The target is a VRR-NUC domain protein from Methylobacterium.

Target sequence: MASRAQPEHHIQVAIVARLRGSFDAIVAAVPNGGRRGKREAVELRAEGVEPGHPDLIAYGRDGRVLLFEVKAAGGSLSAAQRRLIPNLRERGFPVAVVRDVEGAVQAMREAGFGPRRGPAPEPATEF

Starting nanobody sequence: EVQLQASGGGLVQAGGSLRLSCAASGRTRNVYGMAWFRQAPGKEREFVTAIALITGSTSYTDSVKGRFTISRDNAKNTVYLEMNSLKPEDTAVYYCATVRGVLVDGIGDPEEYTYWGQGTQVTVSS

Predicted starting complex, target first:
């Protein structure tokens, strides 16, 4: 039986790699902080974690932005996501919910992101 | 606040043609697509067609393929639906709809759309 946590993580890694390699964009993850142990919701909120926030942000040229929520096949949006995503859209921010690399690529093209103009950037080795 | 104005409906005989328009105004930044839905009396609102405004990519429900053509004029913030070979079963109120972002899945689900036009009536007589 496949791991329940593996699909979204692996999908997200694949999406990030493909988008960085294919598009003229900076692609950044929005970490939720949960992998470093149990944290109380009050502490996470104070640190700026926003329940339901999309997983990825793509920054393009001229202020272009696209937010991504990454879901496994068959996965559904949480209650927090169902509240926040419409609110983000109402505020003018575009959101795409995607389940695989091809869907993420389609969303980037439909949002007008251009192709990468040079060699893919080398991964950072220091933060 | 995106405002959508659908127009161009009317009464037409079977086999005839109509052209619908959907003009968008207000805060249209990050609107990347437009869709048409229709609702016949006593039925649920159903997807007809959609267009991606930047790429021009289109989708159609099976019952209208080959008869309907969606297009856009981005300079006028307007989307058009050319309806040919109309049948009595095409009789409905036609609504245009949009959302900020991209619908990869759910393009045919009315609940995914935030902004709706008032609708325009299309009536196809035998």
């Amino acid at each position: 039986m496949a791991s329940r946590a593996q699909p979204e993580h692996h999908i997200q890694v694949a999406i990030v790699a493909r988008l960085r390699g294919s598009f003229d964009a900076i692609v950044a993850a929005v970490p939720n902080g949960g992998r470093r142990g149990k944290r109380e919701a009050v502490e996470l909120r104070a640190e700026g974690v926003e329940p339901g926030h999309p997983d990825l942000i793509a920054y393009g040229r001229d202020g272009r932005v696209l937010l991504f929520e990454v879901k496994a096949a068959g996965g559904s949006l949480s209650a927090a996501q169902r509240r926040l995503i419409p609110n983000l859209r109402e505020r003018g921010f575009p959101v795409a919910v995607v389940r695989d690399v091809e869907g993420a690529v389609q969303a980037m093209r439909e949002a007008g992101f251009g192709p990468r103009r040079g060699p893919a950037p080398e991964p950072a080795t220091e933060f | 606040e995106v405002q959508l104005q659908a127009s161009g409906g009317g009464l037409v005989q079977a086999g005839g043609s109509l052209r619908l328009s959907c003009a968008a105004s207000g805060r249209t930044r990050n609107v990347y697509g437009m869709a048409w839905f229709r609702q016949a009396p006593g039925k649920e609102r159903e997807f007809v067609t959609a267009i991606a405004l930047i790429t021009g990519s289109t989708s159609y429900t099976d019952s209208v393929k080959g008869r309907f053509t969606i297009s856009r004029d981005n300079a006028k913030n307007t989307v058009y639906l050319e309806m040919n070979s109309l049948k009595p079963e095409d009789t409905a109120v036609y609504y245009c709809a949009t959302v900020r972002g991209v619908l990869v899945d759910g393009i045919g689900d009315p609940e995914e759309y935030t902004y709706w036009g008032q609708g325009t009536q299309v009536t196809v007589s035998s």

All structures and binding effects described here are computed, and none has been measured.

## V104T

For binding to the target, V104T is predicted to be harmful. The nanobody's V104, in CDR3 (numbered sequentially along the chain), rests against target helix residue G103. Threonine trades that contact for a hydrogen bond to the backbone of target V97. The two side chains are similar in shape, so the site seems to prefer a nonpolar one.

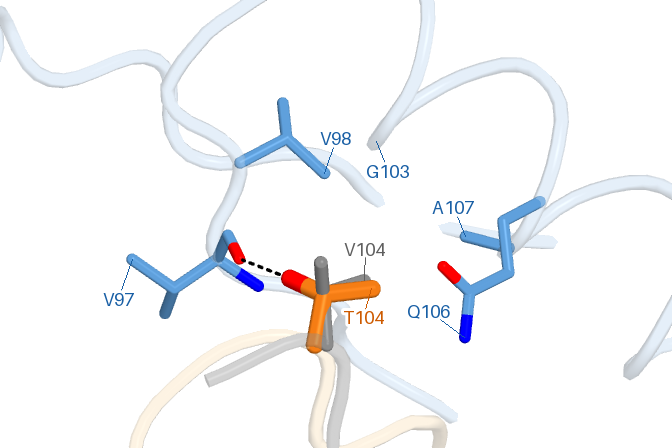
V104T beside target V97, G103 and Q106, with the old side chain gray, the new one orange and target residues blue. Here and below, any dashes link polar atoms that lie close in one sampled model; the text counts only contacts that most of the models share.

## R29N

The predicted verdict on R29N is that binding holds steady. In CDR1, R29 has no lasting contact with the target, and asparagine only grazes target G92. Binder V104 also picks up contact with target Q106, to no evident benefit. The starting sequence remains the working design.

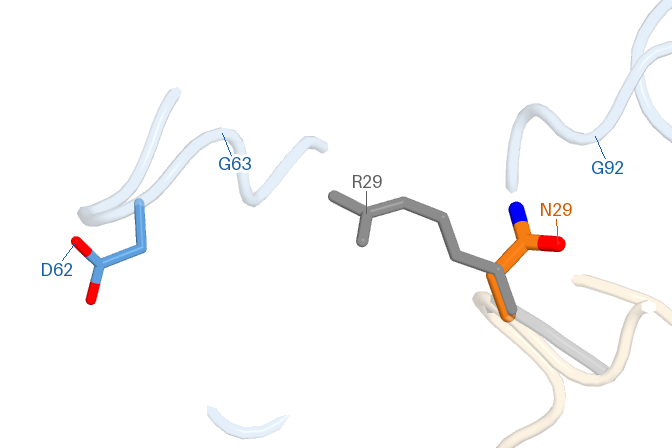
R29N near target D62, G63 and G92.

## T55I

Basically, T55I pushes predicted binding upward. Threonine at this CDR2 position lies against target R109, while isoleucine covers both R109 and E110. Those helix residues have charged tips but hydrocarbon stems, which probably suit a nonpolar neighbor. T55I enters the working design.

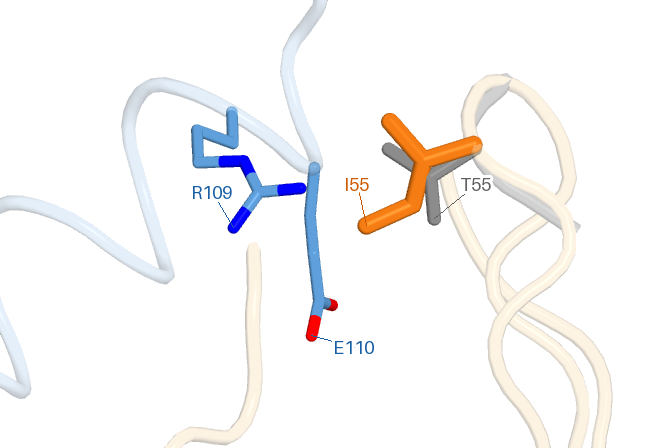
T55I with target R109 and E110.

## V104A

The V104A variant is predicted to bind far less tightly than the working design. Valine now sits against target G103 and Q106, whereas alanine merely brushes Q106 and E110. Nearby, binder V102 loses its backbone hydrogen bond with target V95. New contacts, from V102 to target A96 and from the backbone of binder L103 to target E110, do not compensate. Together with V104T, this suggests the position needs both bulk and nonpolar character.

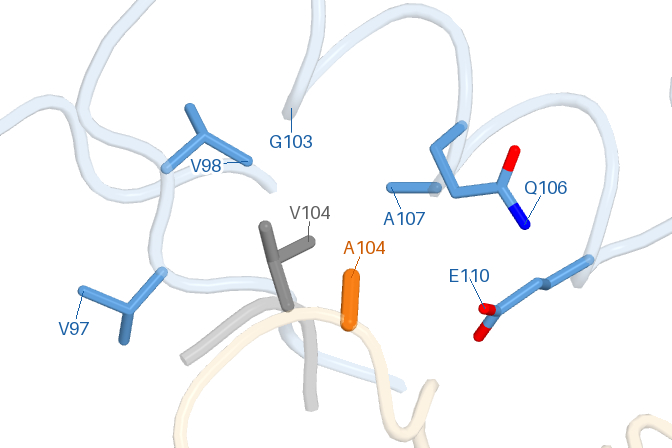
V104A among target G103, Q106, A107 and E110.

## A52N

For target binding, A52N is predicted to be very harmful. The small CDR2 alanine nestles against target E110, and with asparagine the model finds no reliable binding arrangement. There may be too little room for a larger, polar group, though there are no new contacts to confirm that.

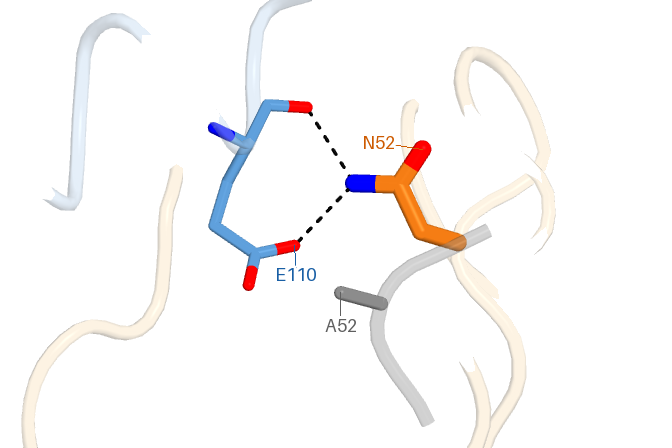
A52N next to target E110.

## R29N with I55 in place

On the updated working design, the computed verdict on R29N is again no real change. Arginine now skims target G63 and G92, and asparagine forms a hydrogen bond to the G92 backbone. A bond at the rim of an interface may earn little because water is an equally good partner.

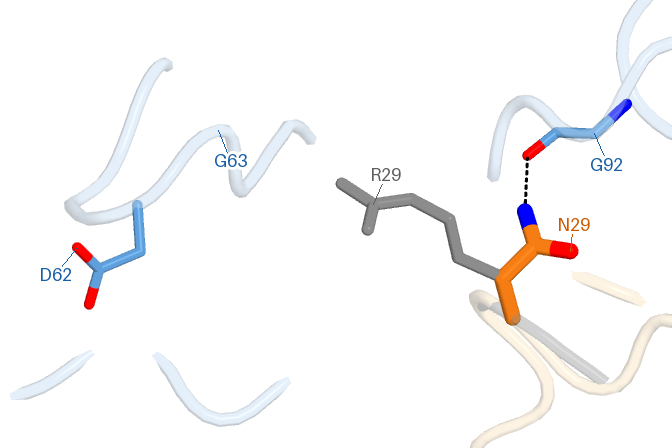
R29N alongside target D62, G63 and G92.

## R29S

R29S moves predicted binding essentially nowhere. Serine gives up arginine's faint contacts with target G63 and G92 and makes no stable ones of its own. With long, medium and short side chains faring alike, position 29 appears to contribute little. R29 stays.

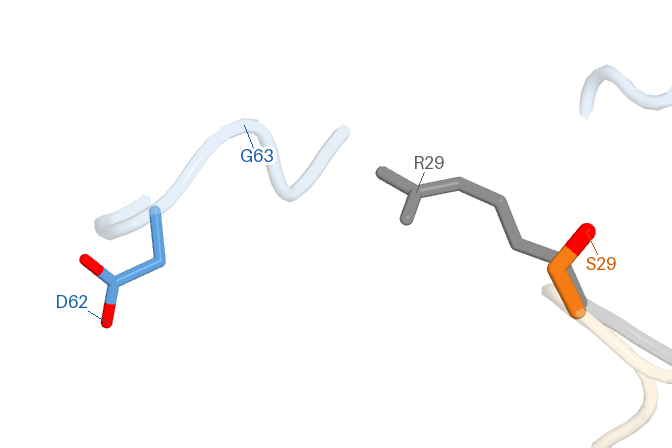
R29S near target D62 and G63.

## R100L

The R100L variant is expected to bind much more weakly than the working design. R100, in CDR3, lies against target R89 and G92. Its backbone hydrogen-bonds to R89, and its side chain bonds to the R89 backbone. Leucine cannot make that side-chain bond, which may be why no dependable model of the complex emerges.

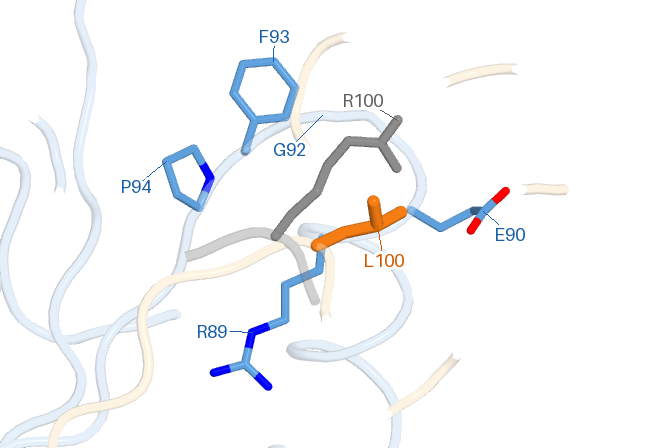
R100L with target R89, G92 and P94.

## N30G

For binding, N30G is predicted to be beneficial. The CDR1 asparagine hydrogen-bonds to the backbone of target G92 and leans on P94, while glycine keeps only a light touch on P94. However, binder R100 gains a backbone-to-backbone hydrogen bond with target V95. Removing the side chain may let the loops settle closer to the target's strand. N30G joins T55I in the working design.

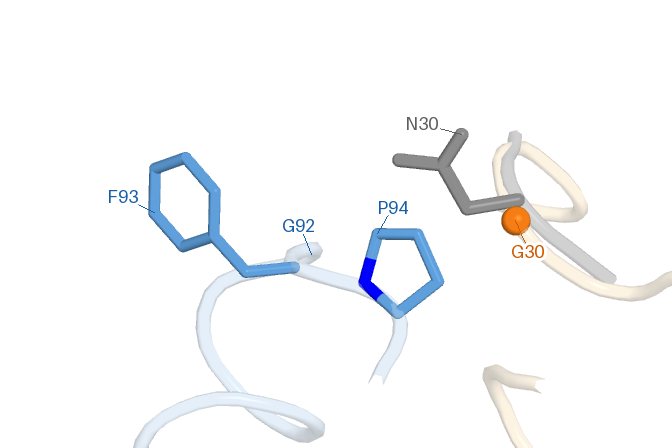
N30G beside target G92, F93 and P94.

## R100G

The modelled verdict on R100G is that binding worsens sharply. Of arginine's contacts with target R89, G92 and V95, glycine retains only its backbone bond to R89. The damage spreads, as binder Y32 loses target E110, V102 loses its bond with target V95, and V104 loses target Q106. Since leucine also fares badly, arginine's reach and hydrogen bonding probably help seat the whole loop.

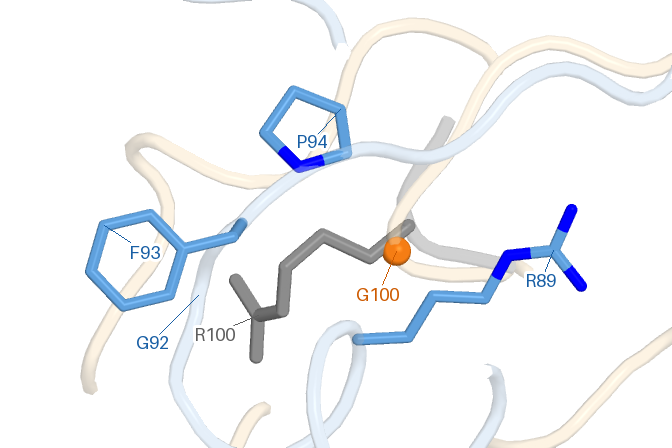
R100G with target R89, G92 and P94.

## Y115K

Y115K drives predicted binding far downward. This CDR3 tyrosine only grazes target R89 and E90. Lysine makes no persistent contact, and binder V104 loses target Q106. Such small changes do not explain so large a drop, although the aromatic ring might support the shape of CDR3.

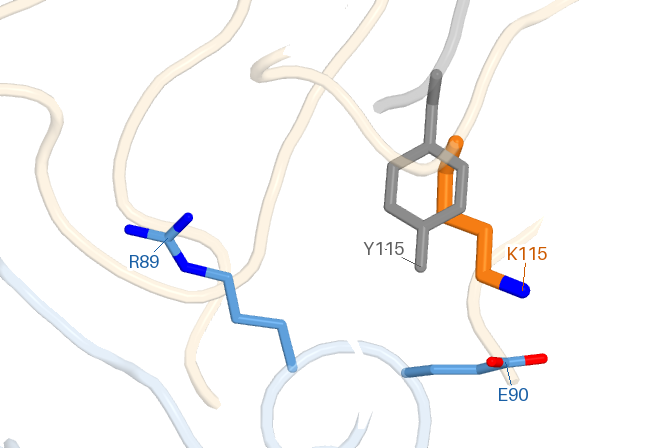
Y115K near target R89 and E90.

## V102A

The V102A variant is predicted to hold the target far less tightly than the working design. This CDR3 valine pairs its backbone with target strand residue V95 and fits its side chain against helix residues A107 and E110. Alanine keeps only A107, and added packing by binder V104 on target A107 and binder D105 on target R99 does not make up the loss. Valine's branched side chain likely holds the backbone in position to pair.

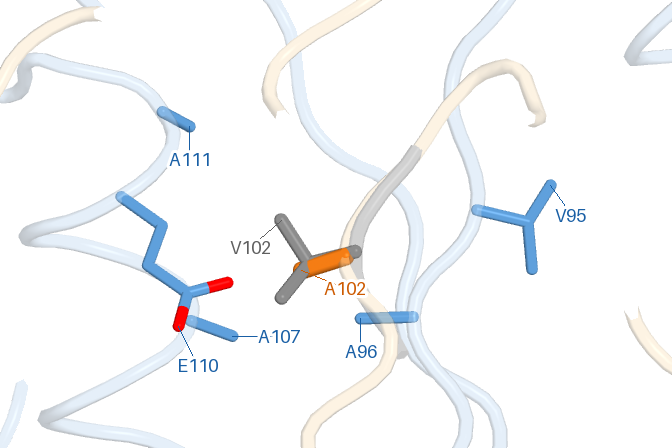
V102A among target V95, A107 and E110.

## D105W

For binding to the target, D105W is expected to be detrimental. The CDR3 aspartate forms a salt bridge with target loop residue R99. Tryptophan lies against R99 but has no charge to pair with it, and binder V104 shifts from target Q106 to A107. Extra surface seems a poor replacement for the charge.

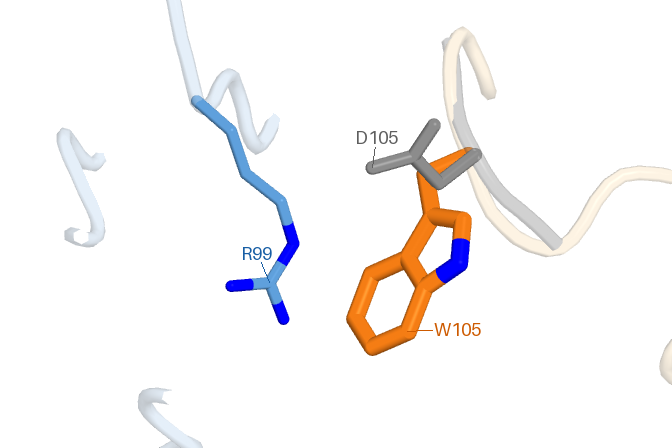
D105W facing target R99.

## I54F

The verdict on I54F is that predicted binding worsens. In CDR2, isoleucine contacts target A111 and G112 at the end of a helix, while phenylalanine touches only G112. Both side chains are hydrophobic, so the flat ring is probably the poorer shape for this spot.

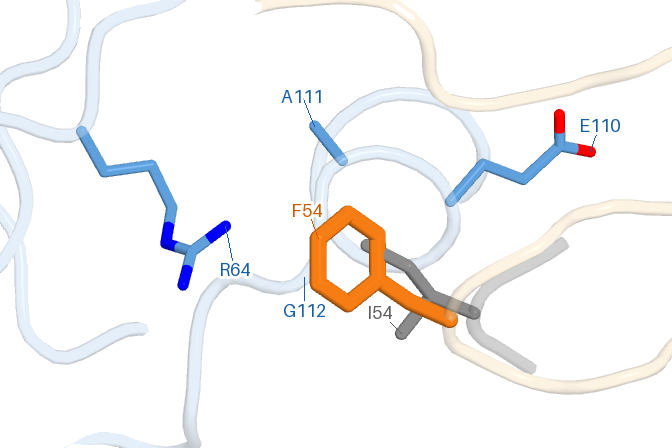
I54F with target E110, A111 and G112.

## I55V

Basically, I55V leaves predicted binding where it is. Valine covers target R109 and E110 just as isoleucine does. Because valine is about the size of the original threonine, the earlier gain here probably owes more to nonpolar character than to length. I55 is kept.

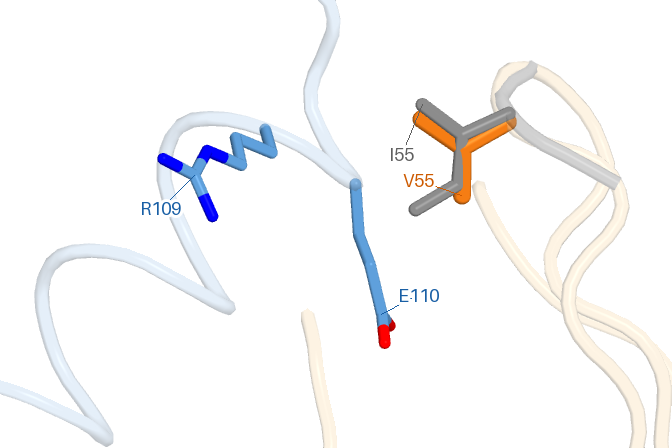
I55V against target R109 and E110.

## Y32F

The Y32F variant is predicted to bind more tightly than the working design. Either ring at this CDR1 position sits against target P94, E110 and A111, so the contacts alone do not explain the gain. Tyrosine's hydroxyl shows no hydrogen bond to the target, and removing it may spare the cost of burying an unpaired polar group. Y32F is carried forward.

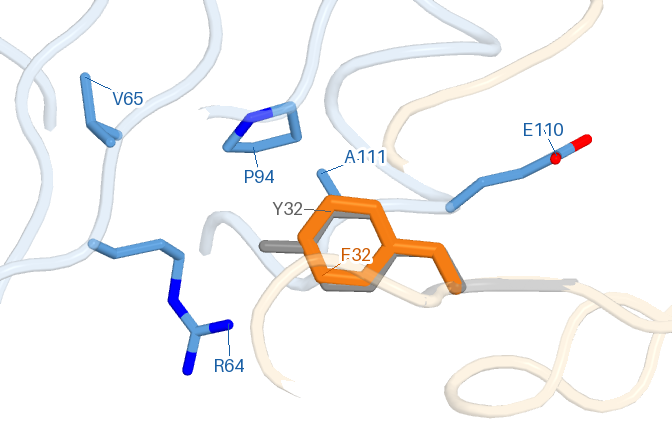
Y32F among target P94, E110 and A111.

## D105E

For predicted binding, D105E is inconsequential. Glutamate preserves the salt bridge with target R99 and adds some packing against it. Set beside the tryptophan result, this suggests that negative charge matters more than exact reach. D105 stays.

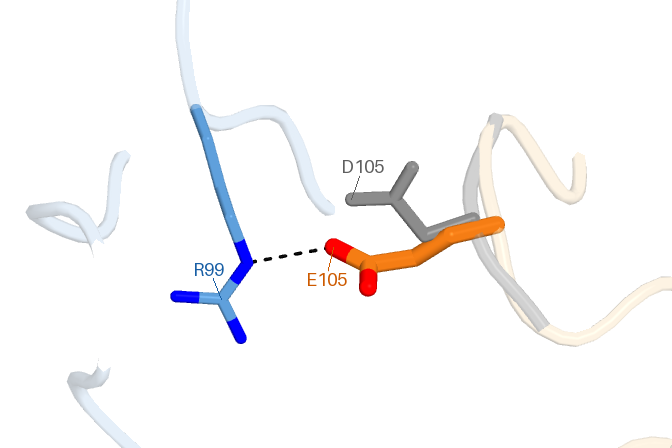
D105E facing target R99.

## V99P

The computed verdict on V99P is that binding gets much worse. The binder's V99, in CDR3, rests on target R89, and the proline variant yields no trustworthy bound structure. Proline restricts the backbone and removes its amide hydrogen, which could distort the stretch carrying binder R100 and V102.

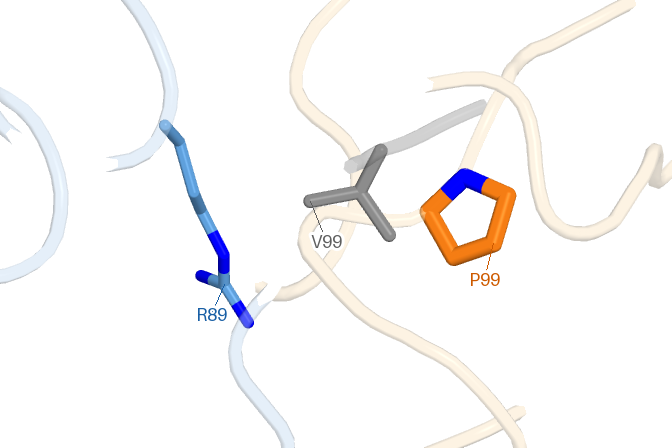
V99P laid onto the earlier design's pose, beside target R89.

## What this target wants

The best design combines N30G, Y32F and T55I. It is predicted to bind far better than the starting nanobody, and its interface is modelled with confidence.

Final sequence: EVQLQASGGGLVQAGGSLRLSCAASGRTRGVFGMAWFRQAPGKEREFVTAIALIIGSTSYTDSVKGRFTISRDNAKNTVYLEMNSLKPEDTAVYYCATVRGVLVDGIGDPEEYTYWGQGTQVTVSS

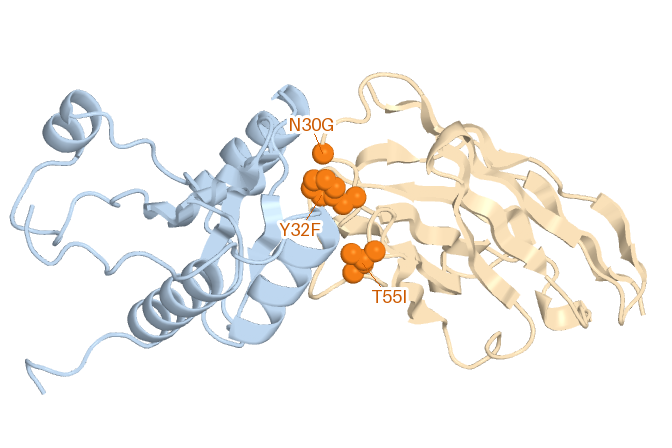
The final complex, with the target pale blue, the binder pale orange and the side chains that differ from the start as orange spheres.

The predictions favor keeping the CDR3 core intact. That means valine at 99 against target R89, arginine at 100 engaging target R89, G92 and V95, and valines at 102 and 104 against the target helix from G103 to E110. Binder residues 100 and 102 both pair their backbones with target V95. An acidic residue at 105, either aspartate or glutamate, suits target R99, and Y115 is worth keeping despite its light contact.

Around that core, the predictions favor compact or nonpolar side chains. In CDR1, these are glycine at 30 and phenylalanine at 32, near target P94. In CDR2, they are alanine at 52, isoleucine at 54, and isoleucine or valine at 55, covering target R109 through G112. Position 29 tolerates the changes tried. Binder R27 hydrogen-bonds to the backbones of target E90 and R91 in the final model, but its contribution is untested.

The computed results argue against shrinking V102 or V104, replacing R100, removing the charge at 105, or introducing proline at 99, phenylalanine at 54 or lysine at 115. They also discourage polar side chains at 52 and 104. A new hydrogen bond is not enough here, and each predicted gain comes from removing a polar group.